Engineer: The target is Immunity protein 74 from Bacillota, possibly just one domain of it: MKITGGSNYIKFDLENGYVLKANGEMLVGNKFAVYRDSMKFWEAPHQNEEITEAQIIDIIEKVKRNTSNGTVQILFD

The starting binder is a nanobody: QVQLQESGGGLVQAGGSLRLSCAASGHTSSIFVIGWFRQAPGKEREFVGAINVRDGSTSYADSVKDRFTISRDNAKNTVYLEMNNLKPEDTAVYYCAAATLNFEDGDDPKIYVYWGQGTQVTVSS

The predicted pose of the binder on its target:
């Protein structure tokens, strides 16, 4: 999974043709808060598909496994 | 922790060239993006350009596009800002900054967690 973003959004690229763009914000202390209620729709070409709760949980677990020392801490709200 | 140190600032005549360096030390493997910012007296800090240190992709503010070039030397953990055709309006303190996530747009200072002390660039007419 590749993670990209901006100051107010984050993208989770599952590297299988599915990318989730979620809203969020950069916080003090090298933290990024993801607004969990914005984790809803895949980007094109899958924009007519809604992400499931199981898929959301899988993304969160992948983020936890891939957190390394000194990188931004990603928090799910 | 990451420390950033700018160098290479100075006085230059209009139309001249200058190369700034941003040397990174400490936990440098956490860096994804190095951004260059500048601040003139009495003005807000302004985005100059950024480089993704993993893939080498660059972006620039419109005001410096085609005159400034950002490059990297990953073996030295150093990023360069090559400034050509300098103008008096380029006079500022130049800062480098580091972000620890792969941010697509490097122009928002909020994404940068580490900042250098700055180096003065003065362009005389």
């Amino acid at each position: 999974m590749k993670i990209t973003g901006g100051s107010n959004y984050i993208k989770f690229d599952l590297e299988n043709g599915y990318v989730l763009k979620a809203n969020g914000e950069m916080l003090v202390g090298n933290k990024f808060a993801v607004y969990r209620d914005s984790m809803k729709f895949w980007e094109a070409p899958h924009q007519n598909e809604e992400i499931t709760e199981a898929q959301i949980i899988d993304i969160i677990e992948k983020v936890k496994r891939n957190t390394s020392n000194g990188t931004v801490q990603i928090l799910f709200d | 922790q990451v420390q950033l140190q700018e160098s290479g600032g100075g006085l230059v005549q209009a139309g001249g060239s200058l190369r700034l360096s941003c040397a990174a030390s400490g936990h440098t493997s956490s860096i994804f993006v190095i951004g260059w910012f500048r601040q003139a007296p009495g003005k807000e800090r302004e985005f100059v350009g950024a480089i993704n240190v993993r893939d080498g992709s660059t972006s620039y503010a419109d005001s410096v596009k085609d005159r400034f070039t950002i490059s990297r030397d990953n073996a030295k953990n150093t990023v360069y800002l090559e400034m050509n055709n300098l103008k008096p309006e380029d006079t500022a303190v130049y800062y480098c900054a580091a972000a620890t996530l792969n941010f697509e747009d490097g122009d928002d200072p909020k994404i940068y967690v580490y900042w250098g002390q700055g180096t003065q660039v003065t362009v005389s007419s």

How does it sit on the target?

Analyst: Mostly through CDR3, with residues numbered sequentially along each chain, not by an antibody scheme. Binder L101 rests against target I3 and V72, while binder N102, F103 and E104 run along the target strand around G5. E104 also hydrogen-bonds to target Y9 and forms a salt bridge with K11. Binder T100 and CDR1's S30 meet the target loop around G70, binder D108 and I111 meet target S7, and binder V113 leans on target N30. All structures and effects here come from computed predictions of the interface, not from measurements.

Engineer: What happens with H to Q at position 27 and I to N at position 111?

Analyst: That mutant shows a large predicted loss. Originally, H27 grazes target N69 and I111 lies against target S7. The mutant has no reliable placement, so its contacts are unknown, and neither substitution can be singled out.

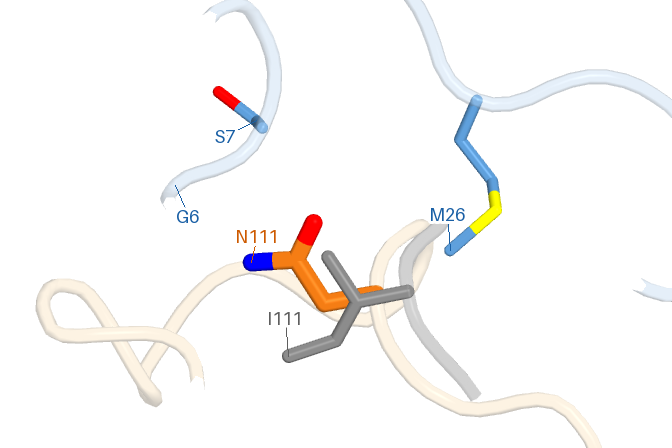
I to N at position 111 near target G6, S7 and M26, with the old side chain gray, the new one orange and target residues blue. In every panel, a dashed line is a polar contact in that particular model; the text counts only contacts that most of the models share.

Engineer: And L to F at position 101 with V to Q at position 113?

Analyst: It is predicted to bind much more weakly. F101 keeps leucine's partners and adds target T4, I10 and I74, while Q113 meets target M26 in place of N30. Among other shifts, binder T100 loses its hydrogen bond to the target V72 backbone. The bulky ring may displace its neighbors, though either substitution could be responsible.

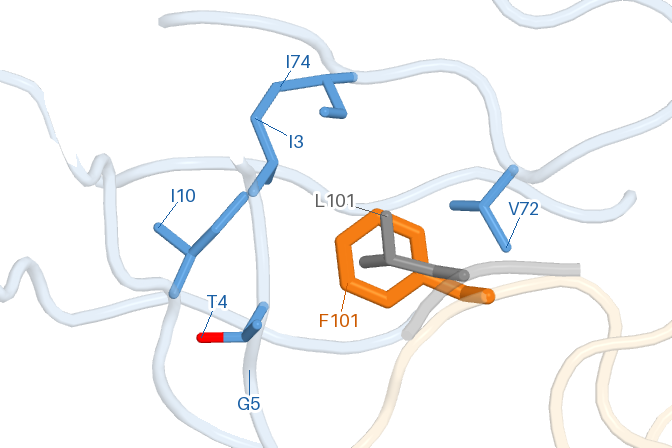
L to F at position 101, with target I3, T4, I10, V72 and I74.

Engineer: What about G to P at position 106?

Analyst: Predicted binding is essentially unchanged. Neither residue keeps steady contact with the target. Elsewhere, binder S30 and D105 gain hydrogen bonds to the target G70 backbone and Y9 respectively, while binder D108 sits less closely against target S7. Proline seems tolerated, but it is not carried forward.

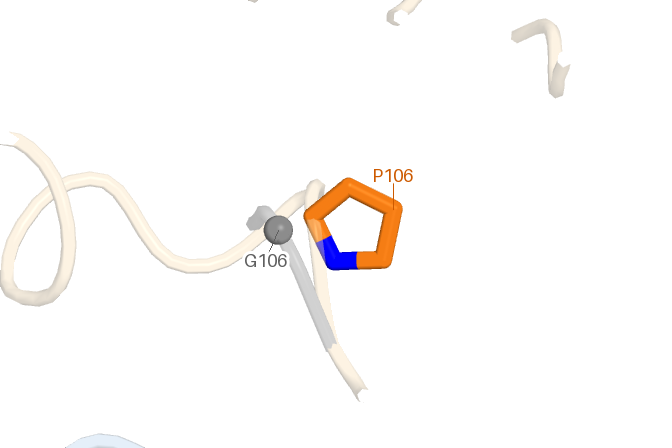
G to P at position 106, with no target residue close enough to draw.

Engineer: How about S to N at position 30 with D to M at position 105?

Analyst: A large loss is predicted. Binder S30 starts against target G70, and D105 only brushes target G5 and Y9. The mutant cannot be placed with confidence, so contacts don't reveal the cause.

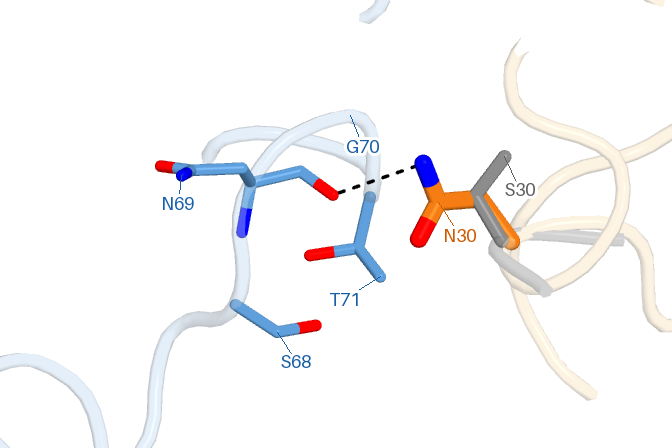
S to N at position 30, with target S68, N69, G70 and T71.

Engineer: What comes of S to G at position 30 with T to S at position 100?

Analyst: This mutant is predicted to bind more weakly. G30 hardly reaches target G70 and T71. S100 still hydrogen-bonds to target N30 and the V72 backbone, but no longer rests on G70. Both substitutions trim side chains, which may loosen the fit against that loop.

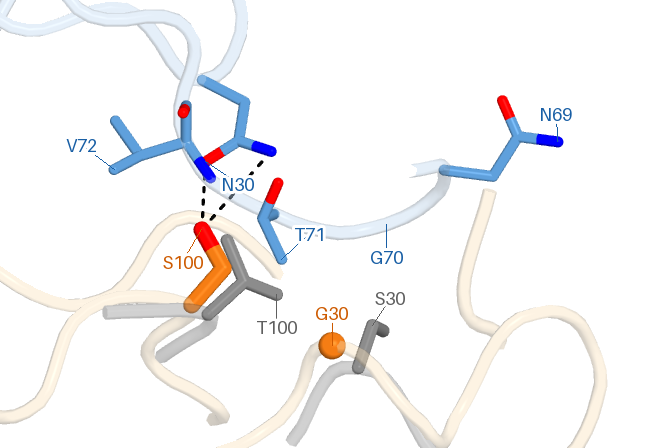
T to S at position 100 and S to G at position 30, with target N30, G70, T71 and V72.

Engineer: And T to M at position 100?

Analyst: That gives a predicted loss. Methionine stays against target T71 but gives up G70 and the hydrogen bonds to target N30 and the V72 backbone. It lacks threonine's hydroxyl, and a long nonpolar chain is probably a poor partner for these polar groups.

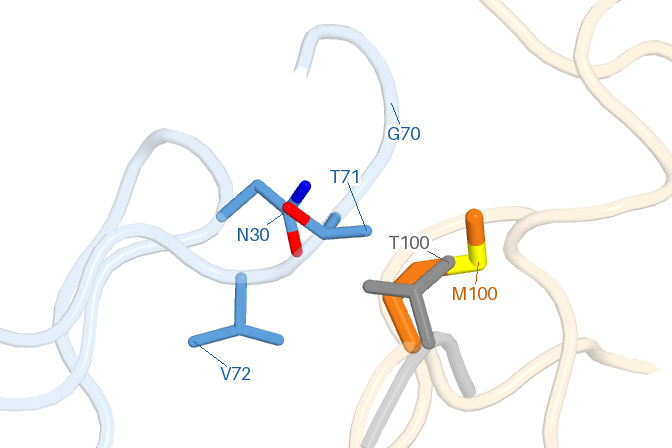
T to M at position 100, with target N30, G70, T71 and V72.

Engineer: What about S to R at position 30 with L to I at position 101?

Analyst: Binding is predicted to be far weaker. S30 originally touches target G70, and L101 touches target I3 and V72. No dependable arrangement emerges for the mutant, and the pair alone cannot show which substitution matters.

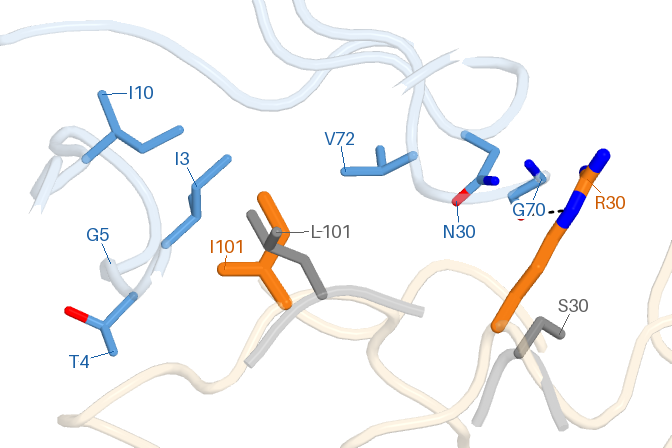
L to I at position 101 and S to R at position 30, with target I3, G70 and V72.

Engineer: And L to I at position 101 by itself?

Analyst: It brings a large predicted loss, again with no reliable placement, so this substitution could account for the previous result without arginine. Isoleucine matches leucine in size but branches closer to the backbone. I infer that the patch at target I3 and V72 selects for shape as well as hydrophobicity.

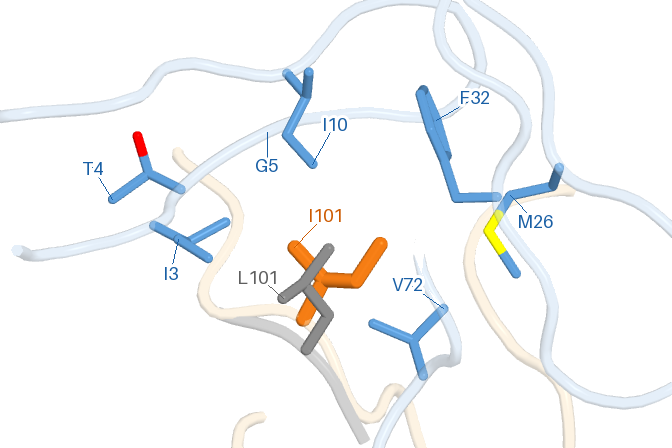
L to I at position 101, with target I3, I10, M26, F32 and V72.

Engineer: What does V to G at position 113 do?

Analyst: The mutant is predicted to bind more tightly, and it becomes the working design. Valine presses on target N30, whereas glycine only skims it. Binder S30 gains a hydrogen bond to the target N69 backbone and contact with T71, and binder T100 bonds to the target G70 backbone. Removing the side chain may let the binder settle onto that loop, even though E104's salt bridge to target K11 is lost.

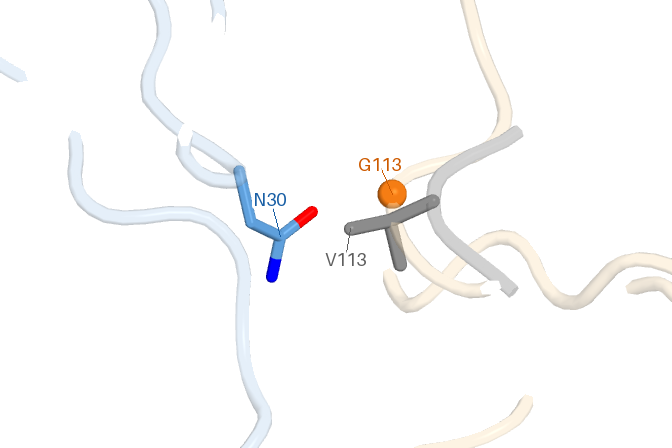
V to G at position 113, with target N30.

Engineer: How does E to D at position 104 compare with that working design?

Analyst: It is a predicted loss. Aspartate keeps glutamate's backbone hydrogen bond to target G5 and its bond to Y9, and binder D105 even gains contacts with target G6 and S7. The contacts don't explain the result, though with the charge unchanged, glutamate's extra length may matter.

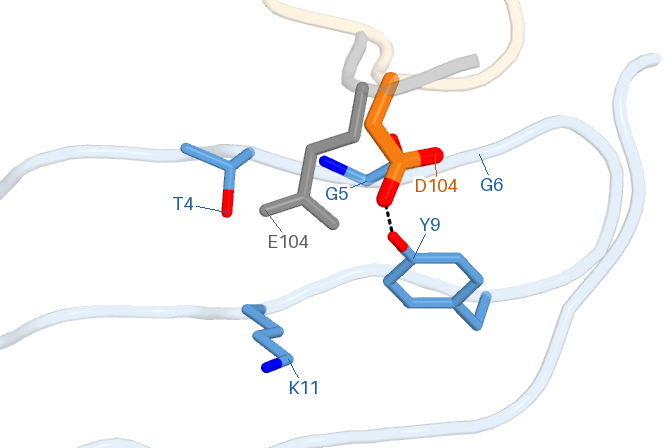
E to D at position 104, with target T4, G5, Y9 and K11.

Engineer: And T to N at position 100?

Analyst: The predicted loss is large. Asparagine stays against target G70 and T71 and keeps the G70 backbone bond, but loses the hydrogen bonds to target N30 and V72. Binder S30 and Y114 also lose their bonds to the target N69 and G70 backbones. Polarity alone seems insufficient. Given the serine and methionine mutants, the site probably suits threonine's compact pairing of hydroxyl and methyl.

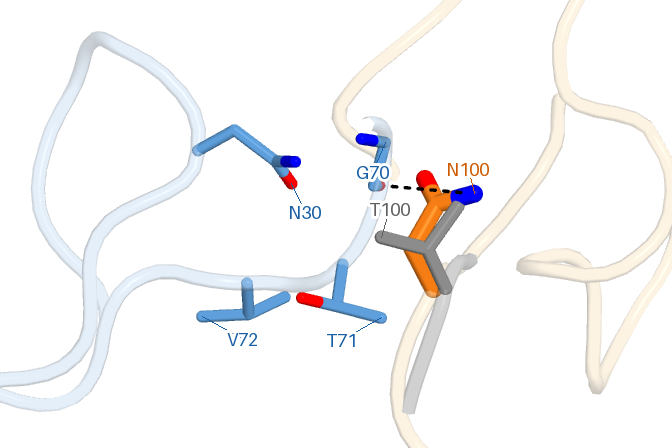
T to N at position 100, with target N30, G70, T71 and V72.

Engineer: What about V to I at position 33 with G to P at position 106?

Analyst: There is a predicted gain, and both join G113 in the working design. Neither position steadily touches the target, before or after. However, binder E104 regains its salt bridge with target K11 and binder D105 hydrogen-bonds to target Y9, while binder N102 eases off target T4. The effect is presumably indirect, perhaps through loop shape, since proline restricts the backbone. Proline alone is neutral in the starting design, but that background differs, so neither substitution gets sole credit.

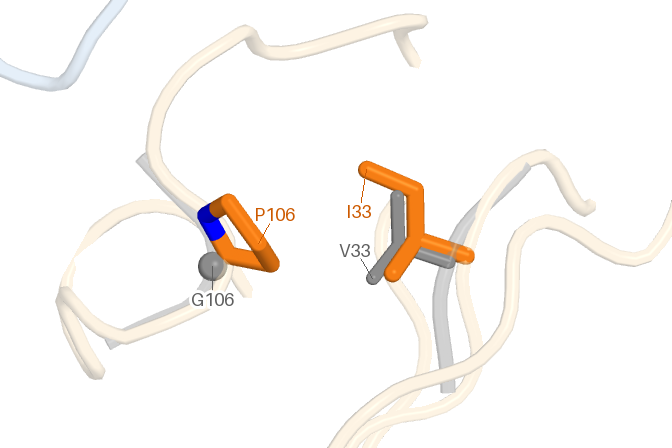
V to I at position 33 and G to P at position 106, with no target residue close enough to draw.

Engineer: What happens with H to F at position 27?

Analyst: Predicted binding stays about level. Histidine lies against target N69, and phenylalanine reaches G70 as well. The added contact brings no clear benefit, so the working design keeps H27.

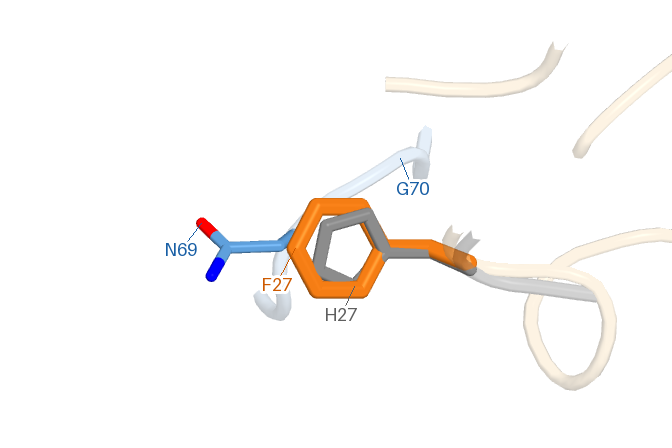
H to F at position 27, with target N69 and G70.

Engineer: And L to A at position 101?

Analyst: That mutant is predicted to bind much more weakly. Alanine still touches target V72 but no longer reaches I3. Binder F103 trades target V72 for M26, and E104's salt bridge disappears. Leucine probably fills a hydrophobic space and helps hold the neighboring residues in position.

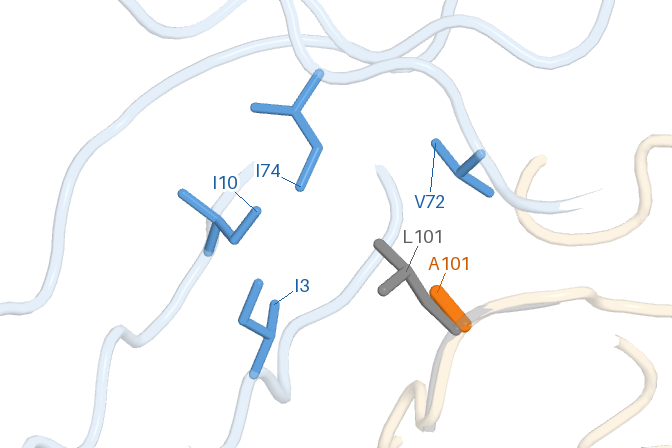
L to A at position 101, with target I3, I10, V72 and I74.

Engineer: How about N to T at position 102 with D to F at position 108?

Analyst: Together they give a large predicted loss. In the working design, N102 lightly brushes target I3, T4 and G5, and D108 hydrogen-bonds to target S7. Phenylalanine's side chain cannot make that bond, but with paired substitutions and no trustworthy placement, the cause stays open.

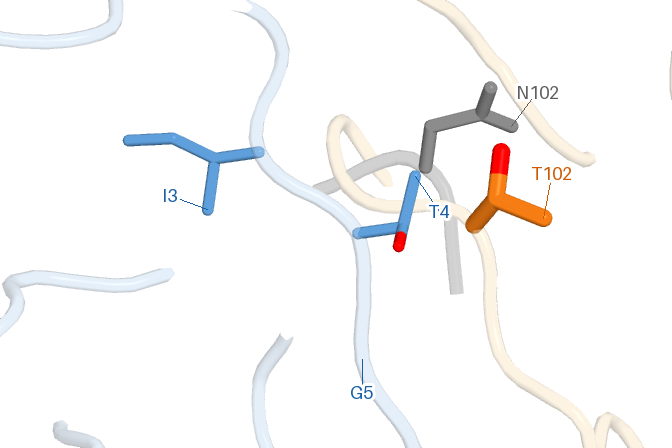
N to T at position 102, with target I3, T4 and G5.

Engineer: What about L to I at position 101 with D to L at position 108?

Analyst: Much weaker binding is predicted. I101 touches target I3 and V72 as leucine does, and adds T4, while L108 loses the hydrogen bond to target S7 and scarcely reaches it. Binder S30 and T100 lose their bonds to the target N69 and G70 backbones. Isoleucine alone is already costly in the starting design, so the share due to position 108 is unclear.

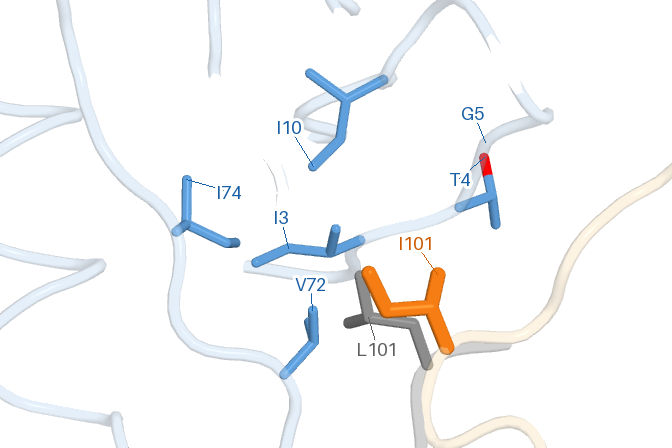
L to I at position 101, with target I3, T4, I10, V72 and I74.

Engineer: And S to D at position 30?

Analyst: The prediction shows no real change. Aspartate stays against target G70 and T71, exchanging serine's bond to the target N69 backbone for bonds to target S68 and the G70 and T71 backbones. The cost of taking a charged group out of water may offset the new bonds. The working design keeps serine.

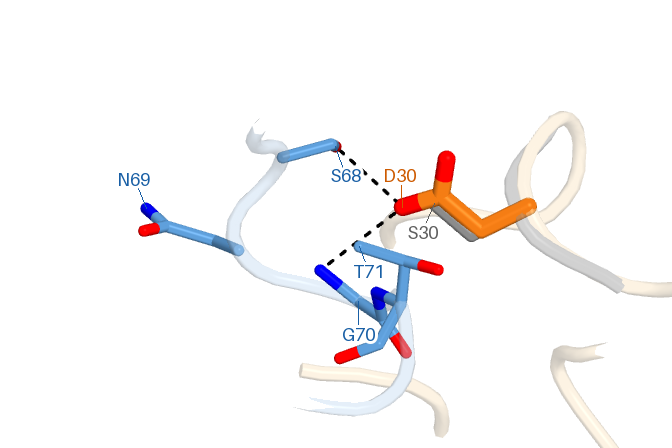
S to D at position 30, with target S68, N69, G70 and T71.

Engineer: Which design is best overall?

Analyst: The one carrying V to I at position 33, G to P at position 106 and V to G at position 113. It is predicted to bind much more tightly than the starting design, with a confidently modelled interface. Its sequence is: QVQLQESGGGLVQAGGSLRLSCAASGHTSSIFIIGWFRQAPGKEREFVGAINVRDGSTSYADSVKDRFTISRDNAKNTVYLEMNNLKPEDTAVYYCAAATLNFEDPDDPKIYGYWGQGTQVTVSS

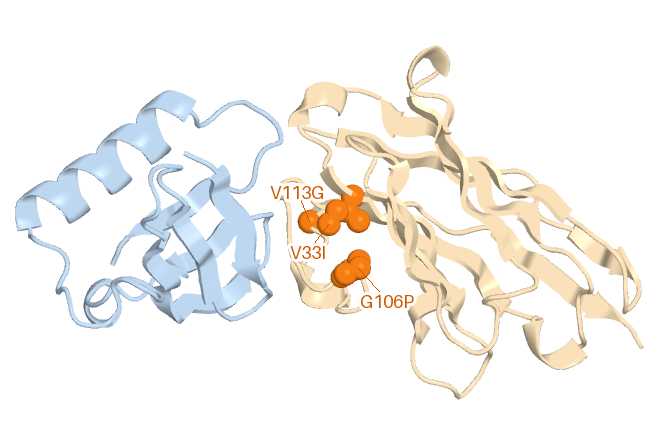
The whole final complex, with the target pale blue, the binder pale orange and side chains that differ from the start as orange spheres.

Engineer: So what does this target want from a binder?

Analyst: The predictions favor a closely fitted CDR3. At position 100 they favor threonine, which hydrogen-bonds to target N30 and the backbone around G70 to V72. At 101 they favor leucine against target I3 and V72, and at 104 a glutamate long enough to reach both target Y9 and K11. Binder D108 and I111 at target S7 look worth keeping, though that evidence comes only from paired substitutions. Binder F103 and Y114 add contacts, but their alternatives are untested.

Around that core, the predictions favor glycine over valine at 113 and the I33 and P106 pair, all with little or no direct contact, and they tolerate F27 or D30 in CDR1. They disfavor shrinking or rebranching L101, replacing T100 with methionine or asparagine, and shortening E104. Extra contacts alone are a poor guide, since the predicted gains come from keeping the central side chains and adjusting the residues around them.